The target was the phosphate transport regulator from the Terrabacteria group.

Target sequence: MRIRLIPREERFFDMFVEDAANVLSAARHLEEMLQTYEDVEQRAKELFAMEHHGDELSHAIGSKLNTTFVTPFDREDIHALISGLDDVLDLIEEIADTFILYHVDAPTPASVQQATIIRKQCEAIHEALTKLKSFQGLQKYWIEIHRLENDGDRIARAAVAGLFSEKTKAIDMVKWKDIYALLEDCIDKCEDVANIIEKIVVKHA

Starting minibinder sequence: SPEIDDAIRQLEEVIALLETQIQHNLERNDPSRSPIAKRNPGRFARMVARWEAMNAKHRPLLRLAKRLLRQARAMQ

Co-folded model of the target and the binder:
């Protein structure tokens, strides 16, 4: 006697994709905000709304876990995945909020580069999750996300080192040290999500 | 001197920024102000931990900046 796969298992994967799509939309929105630096307060409000939408999506997955006896893979890994997506989204909103709070006049080229890296990592995460139900063909995505993290680390270290010139005002050192750290934390969190996806795939094999 | 006046101005700016960030985190730490705190208490707890870590990093810097400001004003 075999338990047949229930259509509700595919609903988990659809919910992961929806959650990651919202994160990707936020990452694109942050990148656009920093590239144009127009309507910054309105764009920050929209990112705040995307963060709250992500909370609703995450809560829905958590609620489904509580009412589902058989899950597509370990419950601990589902919790880790949704917590990782939440944390990426929270950091994206935090970055935008900090630009507003600190009255930043213009983003630096390094900060735009870090935002582009985050967007590319979120694209790879979203694409990986569209394929997660097959557990196949995902290695290229976490390899790409790791490569992007290496680039982000190099960019962040160069940007922080550049703050220590004699011409940098103290307030700009504080502002940009904080902003670069938040951007780097987000890039690192995207890598953590990639590691969770890798773990899920390896455990299934 | 103009150099001391500039140092005072820069210290005042840094102090204001740090106080603003610290106060902002104290206000958003309040679970009664967050719909996330009720719906996702674990997620809210991680947000609070990050904000508390930021404040813990900024408070020693604020204390240093205030001490340096007092010293600079005494040199006027």
């Amino acid at each position: 006697m075999r338990i047949r796969l229930i259509p509700r298992e595919e609903r988990f994967f659809d919910m992961f994709v929806e959650d990651a799509a919202n994160v990707l939309s936020a990452a694109r929105h942050l990148e656009e905000m920093l590239q144009t630096y127009e309507d910054v307060e309105q764009r920050a409000k929209e990112l705040f709304a995307m963060e709250h939408h992500g909370d609703e999506l995450s809560h829905a997955i958590g609620s489904k876990l509580n009412t589902t006896f058989v899950t597509p893979f370990d419950r601990e890994d589902i919790h880790a995945l949704i917590s990782g997506l939440d944390d990426v989204l929270d950091l994206i909103e935090e970055i935008a909020d900090t630009f507003i709070l600190y009255h930043v006049d213009a983003p630096t080229p390094a900060s735009v580069q870090q935002a582009t890296i985050i967007r590319k990592q979120c694209e790879a995460i979203h694409e990986a999750l569209t394929k997660l139900k097959s557990f196949q063909g995902l290695q290229k995505y976490w390899i790409e996300i790791h490569r992007l993290e290496n680039d982000g680390d190099r960019i962040a270290r160069a940007a922080v080192a550049g703050l220590f010139s004699e011409k940098t005002k103290a307030i700009d050192m504080v502002k940009w040290k904080d902003i670069y750290a938040l951007l780097e934390d987000c890039i690192d969190k995207c890598e953590d999500v990639a590691n969770i996806i890798e773990k899920i795939v390896v455990k299934h094999a | 001197s103009p150099e001391i006046d500039d140092a005072i101005r820069q210290l005042e700016e840094v102090i204001a920024l740090l106080e603003t960030q610290i106060q902002h985190n104290l206000e958003r730490n309040d679970p009664s102000r967050s719909p996330i705190a009720k719906r996702n208490p674990g997620r809210f707890a991680r947000m609070v931990a990050r904000w508390e870590a930021m404040n813990a990093k900024h408070r020693p810097l604020l204390r240093l900046a205030k001490r340096l400001l007092r010293q600079a004003r005494a040199m006027q």

All structures and effects described here came from computational prediction rather than measurement, and real binding may differ.

## Step 1: positions 20 and 47

The binder received Thr20→Val in helix 1 and Met47→Lys in helix 3. Thr20 had rested against target Leu101, and Met47 against target Asp90. The pair was expected to enhance affinity, and this design became the incumbent, the best so far and the base for further substitutions. Val20 kept the Leu101 contact, while Lys47 formed salt bridges with target Glu51 and Asp90. Either the better hydrophobic match or the added charge pairing could have helped.

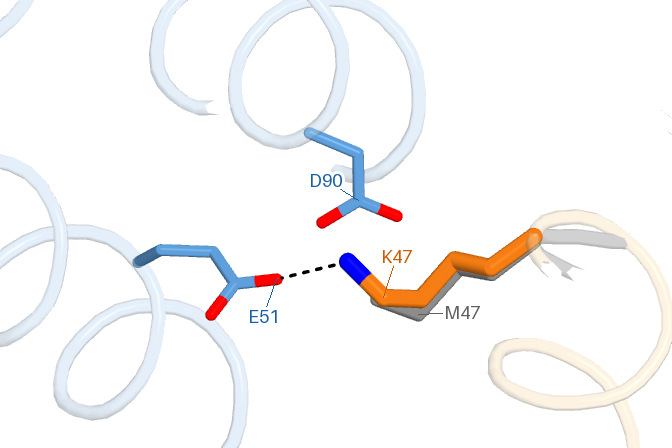
Met47→Lys near target Glu51 and Asp90, with the old side chain gray, the new one orange and target residues blue. Only one of the repeated predictions is pictured each time, with dashes for its possible hydrogen bonds; a bond that most other predictions lack is treated as absent in the text.

## Step 2: position 39

Arg39→Gln replaced a helix 2 residue that lay against target His59 and formed a salt bridge with target Asp55. Affinity was expected to stay about the same, so the incumbent remained. Gln39 hydrogen-bonded to Asp55 and preserved a backbone hydrogen bond to His59, suggesting that a neutral polar group sufficed.

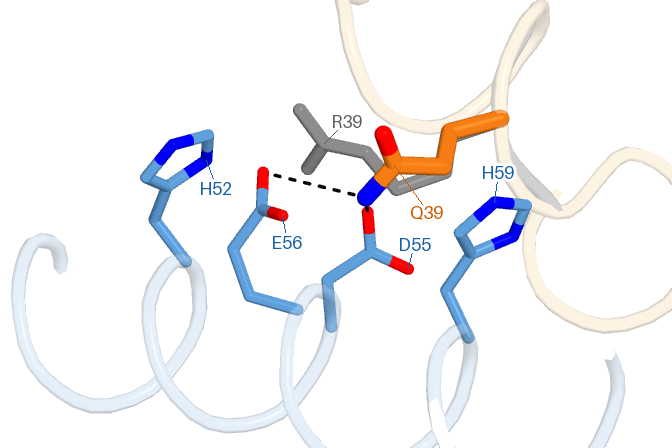
Arg39→Gln with target His52, Asp55, Glu56 and His59.

## Step 3: position 35

Pro35→Asp altered a helix 2 residue that only grazed target His52. No real change in affinity was expected, and the incumbent stayed. Asp35 merely brushed target His52 and Asp55, probably too lightly for its charge to matter.

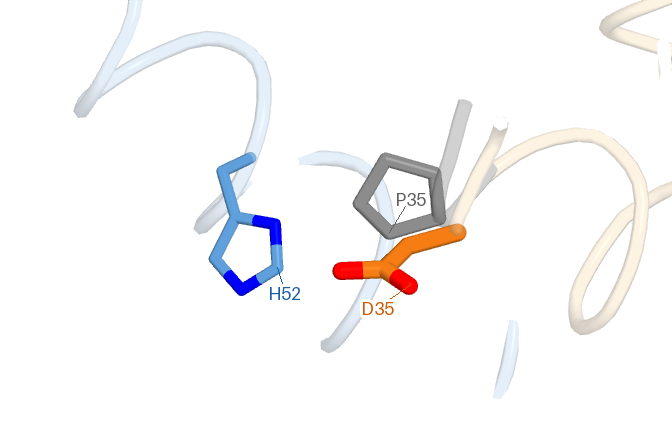
Pro35→Asp beside target His52.

## Step 4: position 47

Lys47→Tyr removed the binder's salt bridges to target Glu51 and Asp90. It was expected to reduce affinity sharply and was discarded. Tyr47 hydrogen-bonded to both carboxylates, but a bulky neutral ring was apparently a poor replacement for a flexible cation between two acids.

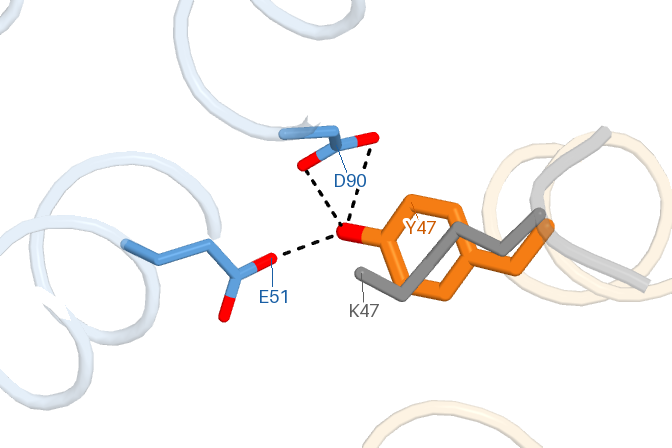
Lys47→Tyr with target Glu51 and Asp90.

## Step 5: positions 28 and 39

Arg28→Phe was combined with Arg39→Leu. Arg28, in helix 1, had paired with target Glu94 and Asp97, and Arg39 with target Asp55. A large reduction in affinity was expected, and neither was kept. Phe28 found no stable partner, while Leu39 retained packing without the salt bridge. Binder Lys47 also lost its bridge to target Asp90. Removing two cations from an acidic interface was the likely cost.

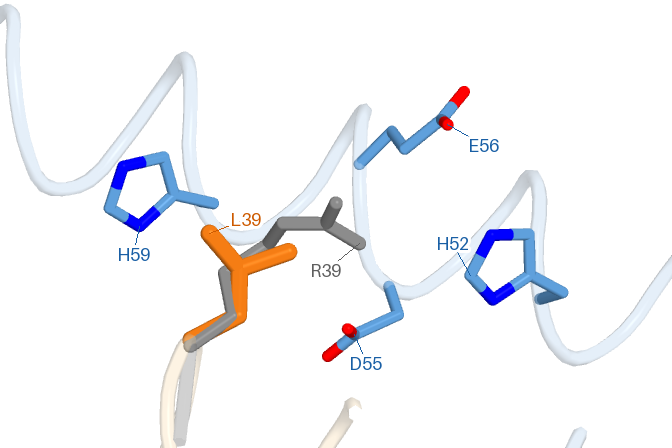
Arg39→Leu with target His52, Asp55, Glu56 and His59.

## Step 6: position 58

His58→Tyr changed a helix 3 residue hydrogen-bonded to target Asp178. The substitution was expected to reduce affinity and was dropped. Tyr58 kept that bond and added packing, so its own contacts did not explain the result. The larger ring may have shifted the binder, whose Val14 lost contact with target Ile171.

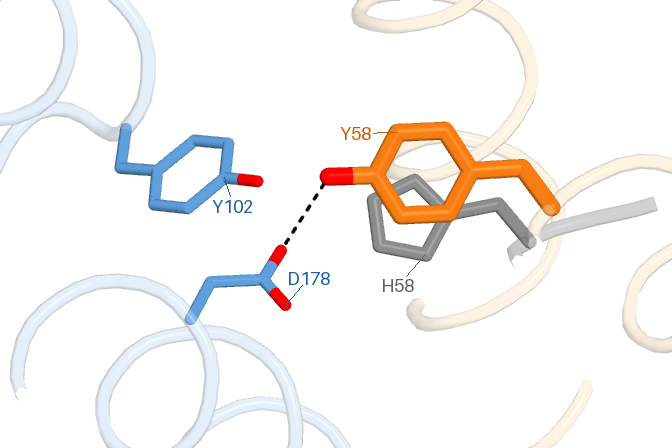
His58→Tyr near target Tyr102 and Asp178.

## Step 7: position 35

Pro35→His returned to the binder position that skimmed target His52. Expected affinity was essentially unchanged, leaving the incumbent in place. His35 lay against target Phe48, His52 and Asp55 and hydrogen-bonded to Glu51 and His52. Additional contacts, then, did not guarantee a better prediction.

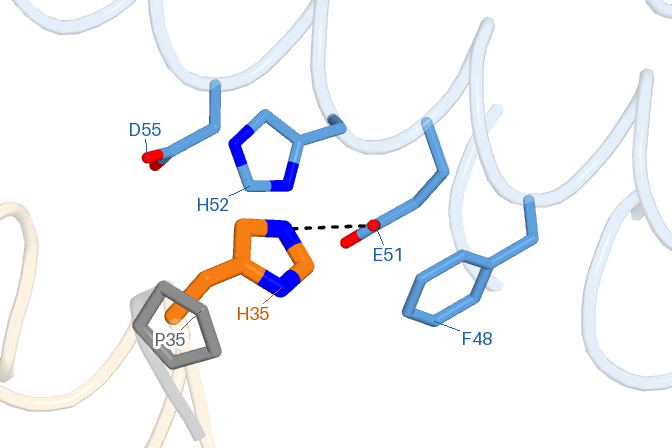
Pro35→His among target Phe48, Glu51, His52 and Asp55.

## Step 8: positions 10 and 46

Gln10→Trp in helix 1 accompanied Arg46→Asn in helix 3. Gln10 had hydrogen-bonded to the backbone of target Ala170, while Arg46 had touched target Ser83 and paired with Asp87. Together they were expected to reduce affinity greatly, and both were rejected. Trp10 only leaned on Ala170, and the short Asn46 hardly reached the target. Either lost polar interaction could have been responsible.

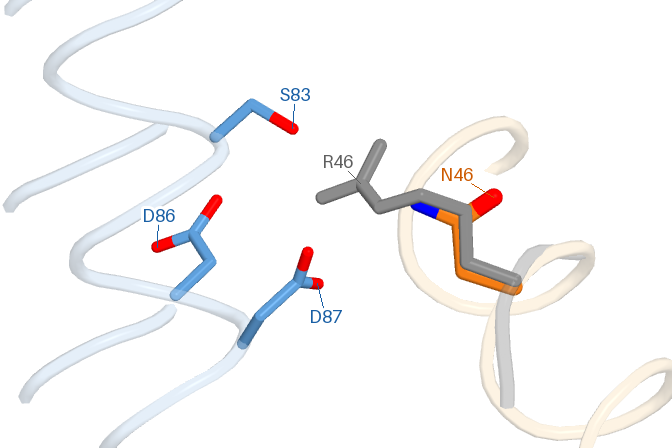
Arg46→Asn with target Ser83, Asp86 and Asp87.

## Step 9: position 28

Arg28→Val tested, by itself, the binder residue bridging target Glu94 and Asp97. Affinity was expected to fall, so arginine stayed. Val28 made no lasting contact, and binder Gln21 and Trp51 lost their hydrogen bonds to target Tyr102 and Glu94, respectively. The long cation seemed to steady neighboring interactions as well as supplying its own.

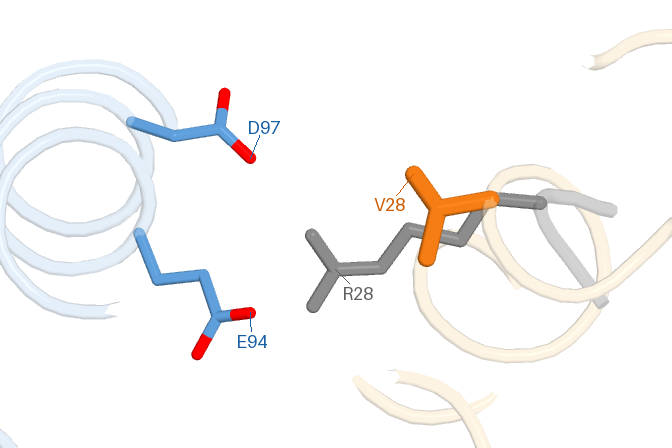
Arg28→Val opposite target Glu94 and Asp97.

## Step 10: positions 24 and 50

His24→Met in helix 1 came with Arg50→Tyr in helix 3. His24 had hydrogen-bonded to target Asp97 and touched Leu101, while Arg50 had lain against target Leu91. The expected reduction in affinity was severe, and the incumbent stood. The model could not place this binder reliably, leaving no trustworthy contacts to explain the result.

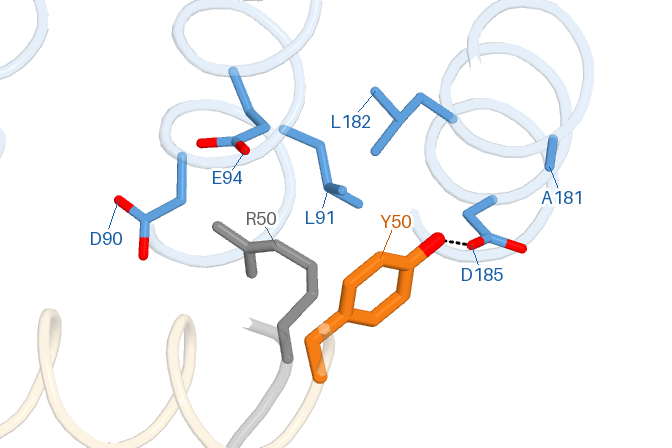
Arg50→Tyr with nearby target residues, including Asp90, Leu91 and Glu94.

## Step 11: positions 43 and 54

Helix 3 received Arg43→Tyr and Met54→Asn. Arg43 had formed salt bridges with target Asp55, Asp86 and Asp90, whereas Met54 had scarcely touched target Glu94 and Leu182. This combination was expected to reduce affinity and was set aside. Tyr43 hydrogen-bonded to target Glu51 and the Asp86 backbone, and Asn54 had no steady partner. Lost charge pairing was a plausible cause, even though binder Arg50 gained a bridge to Asp90.

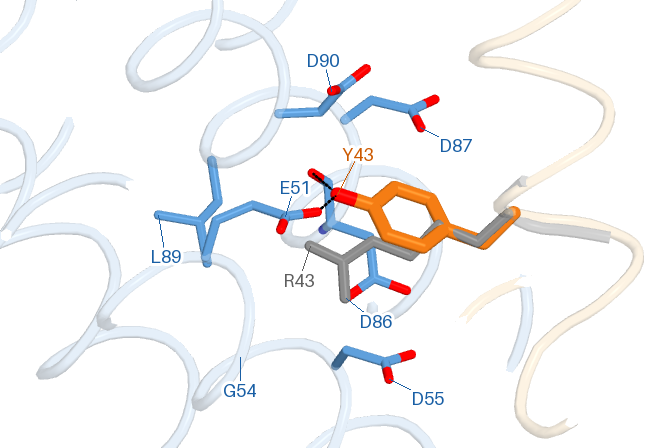
Arg43→Tyr amid target residues including Glu51, Asp55, Asp86 and Asp90.

## Step 12: positions 13 and 28

Glu13→Gln and Arg28→Asn were made in helix 1, where Glu13 had touched target Ile171 and Arg28 had bridged target Glu94 and Asp97. Reduced affinity was expected, and neither was carried forward. Gln13 preserved its contact, but Asn28 held none. As with valine, the missing salt bridges offered the likeliest explanation.

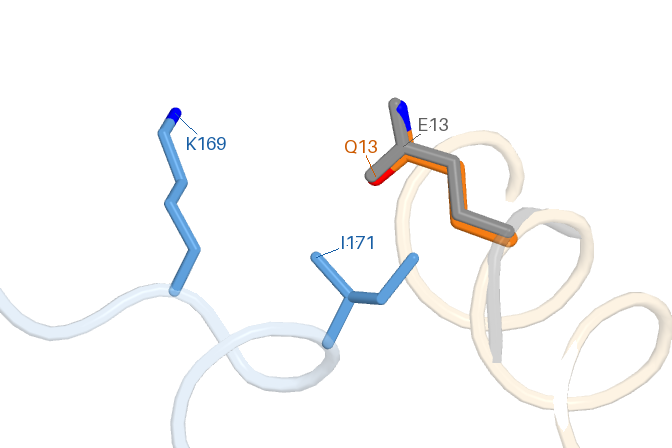
Glu13→Gln beside target Lys169 and Ile171.

## Step 13: positions 17 and 24

Leu17→Phe was paired with His24→Pro. Leu17, in helix 1, had nestled among target Tyr102, Ile171, Val174 and Lys175, and His24 had engaged target Asp97 and Leu101. The pair was expected to lower affinity and was not retained. Phe17 kept the same partners, while Pro24 lost both. Proline may also have distorted the helix, since binder Val20, Gln21 and Arg28 each lost an interaction.

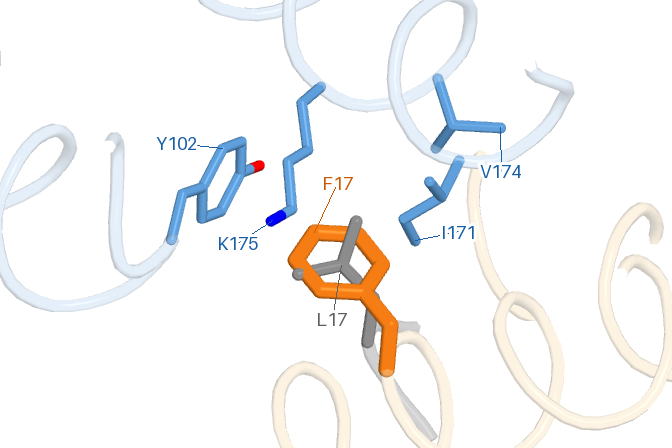
Leu17→Phe among target Tyr102, Ile171, Val174 and Lys175.

## Step 14: position 21

Gln21→Arg changed a helix 1 residue that lay against target Leu101 and Tyr102 and hydrogen-bonded to the latter. It was expected to enhance affinity and gave the new incumbent. Arg21 preserved those interactions, adding a salt bridge to target Glu94 and a hydrogen bond to Thr98. Its long chain probably let it maintain the packing while delivering a charge to the acid.

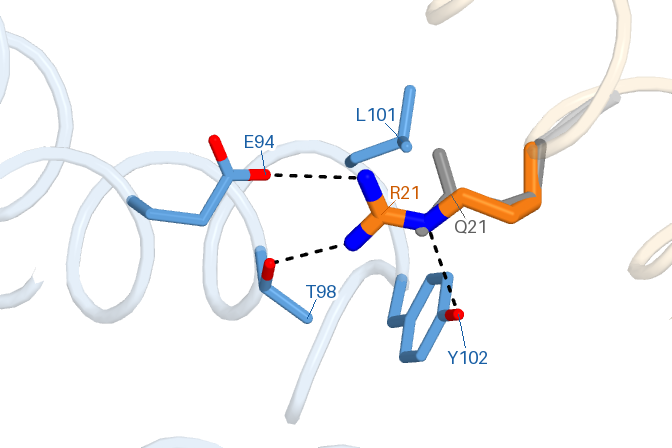
Gln21→Arg with target Glu94, Thr98, Leu101 and Tyr102.

## Step 15: positions 9 and 21

Arg9→Glu and Arg21→Lys were introduced into helix 1. Arg9 had no regular target partner, while Arg21 had engaged target Glu94, Thr98, Leu101 and Tyr102. Affinity was expected to hold roughly level, and the incumbent was retained. Glu9 likewise made no steady contact. Lys21 kept the Glu94 bridge and Tyr102 packing but neither hydrogen bond, suggesting that charge mattered more here.

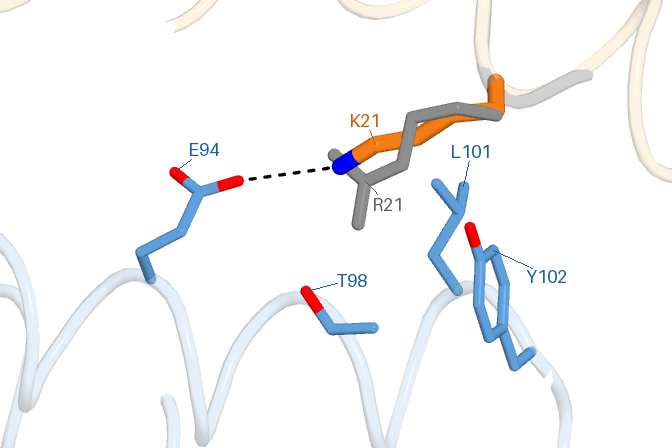
Arg21→Lys with target Glu94, Thr98, Leu101 and Tyr102.

## Step 16: positions 14 and 43

Val14→Gln was made alongside Arg43→Val. Val14, in helix 1, had sat against target Ala170, Ile171 and Val174, and Arg43 within the target's aspartate cluster. The changes were expected to reduce affinity and were abandoned. Gln14 touched only Val174, and Val43 barely reached Asp55 and Asp86. Poorer hydrophobic packing and missing salt bridges could both have contributed.

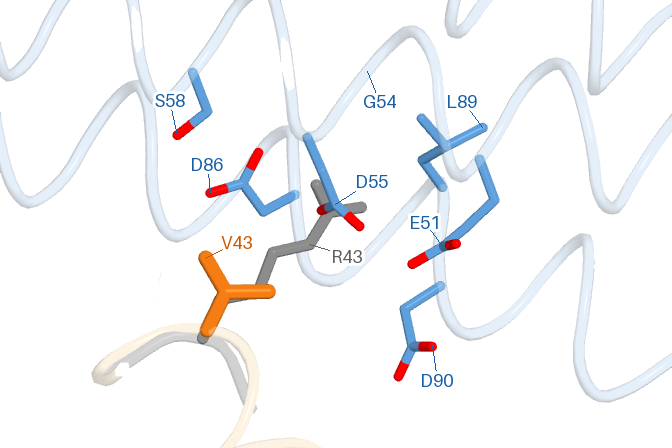
Arg43→Val with target residues including Asp55, Asp86 and Asp90.

## Step 17: positions 18 and 21

Helix 1 received Leu18→His and Arg21→Tyr. Leu18 had just brushed target Val174, while Arg21 had bonded to target Glu94, Thr98 and Tyr102. Affinity was expected to decline, so the incumbent stayed. His18 settled against Val174, and Tyr21 offered only packing on target Leu101 and Tyr102. The result fitted a preference for a cation at position 21, although His18 may have contributed.

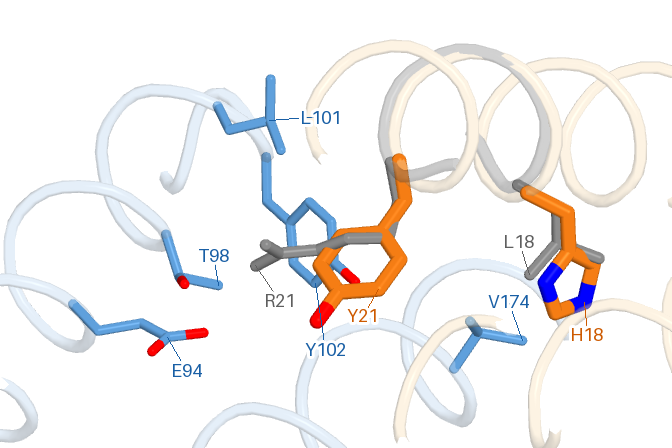
Arg21→Tyr and Leu18→His with target Glu94, Thr98, Leu101, Tyr102 and Val174.

## Step 18: positions 17 and 43

Leu17→Phe was combined with Arg43→Lys. Leu17 had occupied the patch around target Tyr102 and Val174, and Arg43 had bridged target Asp55, Asp86 and Asp90. These substitutions were expected to reduce affinity and were not adopted. Phe17 kept its partners, but binder Val14, Val20 and Arg21 each lost an interaction, perhaps through crowding. Lys43 paired with target Glu51 and Asp55 instead, possibly because one ammonium group could not span the cluster as guanidinium did.

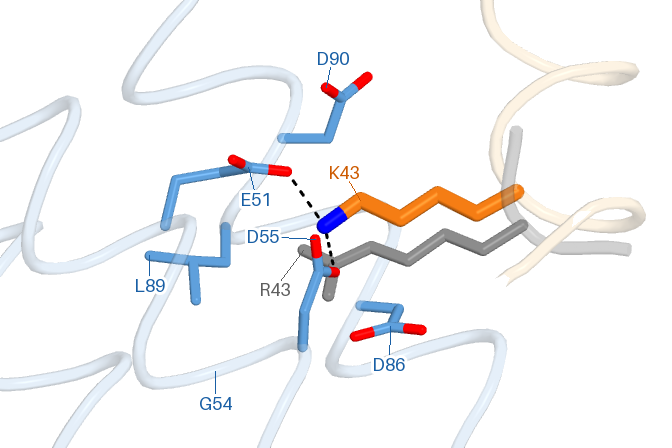
Arg43→Lys with target residues including Glu51, Asp55, Asp86 and Asp90.

## The final design and the target's preferences

The best design came from step 14 and carried Thr20→Val, Gln21→Arg and Met47→Lys. It had a confidently predicted interface and was expected to bind more tightly than the starting design.

Final sequence: SPEIDDAIRQLEEVIALLEVRIQHNLERNDPSRSPIAKRNPGRFARKVARWEAMNAKHRPLLRLAKRLLRQARAMQ

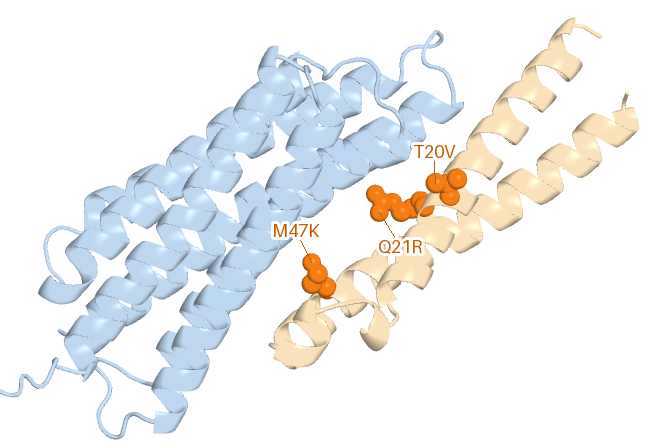
The final complex, with the target pale blue, the binder pale orange and side chains differing from the start as orange spheres.

Above all, the predictions favored long, positively charged side chains facing the target's acids. Single substitutions supported binder Arg21 at target Glu94, Arg28 at Glu94 and Asp97, and Lys47 at Glu51 and Asp90. Paired substitutions suggested keeping binder Arg43 in the aspartate cluster and Arg46 near target Asp87.

Along helix 1, the favored design placed modest aliphatic residues at 14, 17 and 20 against the target's hydrophobic side chains. Binder Gln10, His24 and His58 supplied hydrogen bonds to target Ala170, Asp97 and Asp178, respectively. Position 35 tolerated both replacements tried, and position 39 accepted glutamine.

The predictions argued against short or aromatic replacements for the central cations, tyrosine at 58 and, less certainly, phenylalanine at 17 or proline at 24.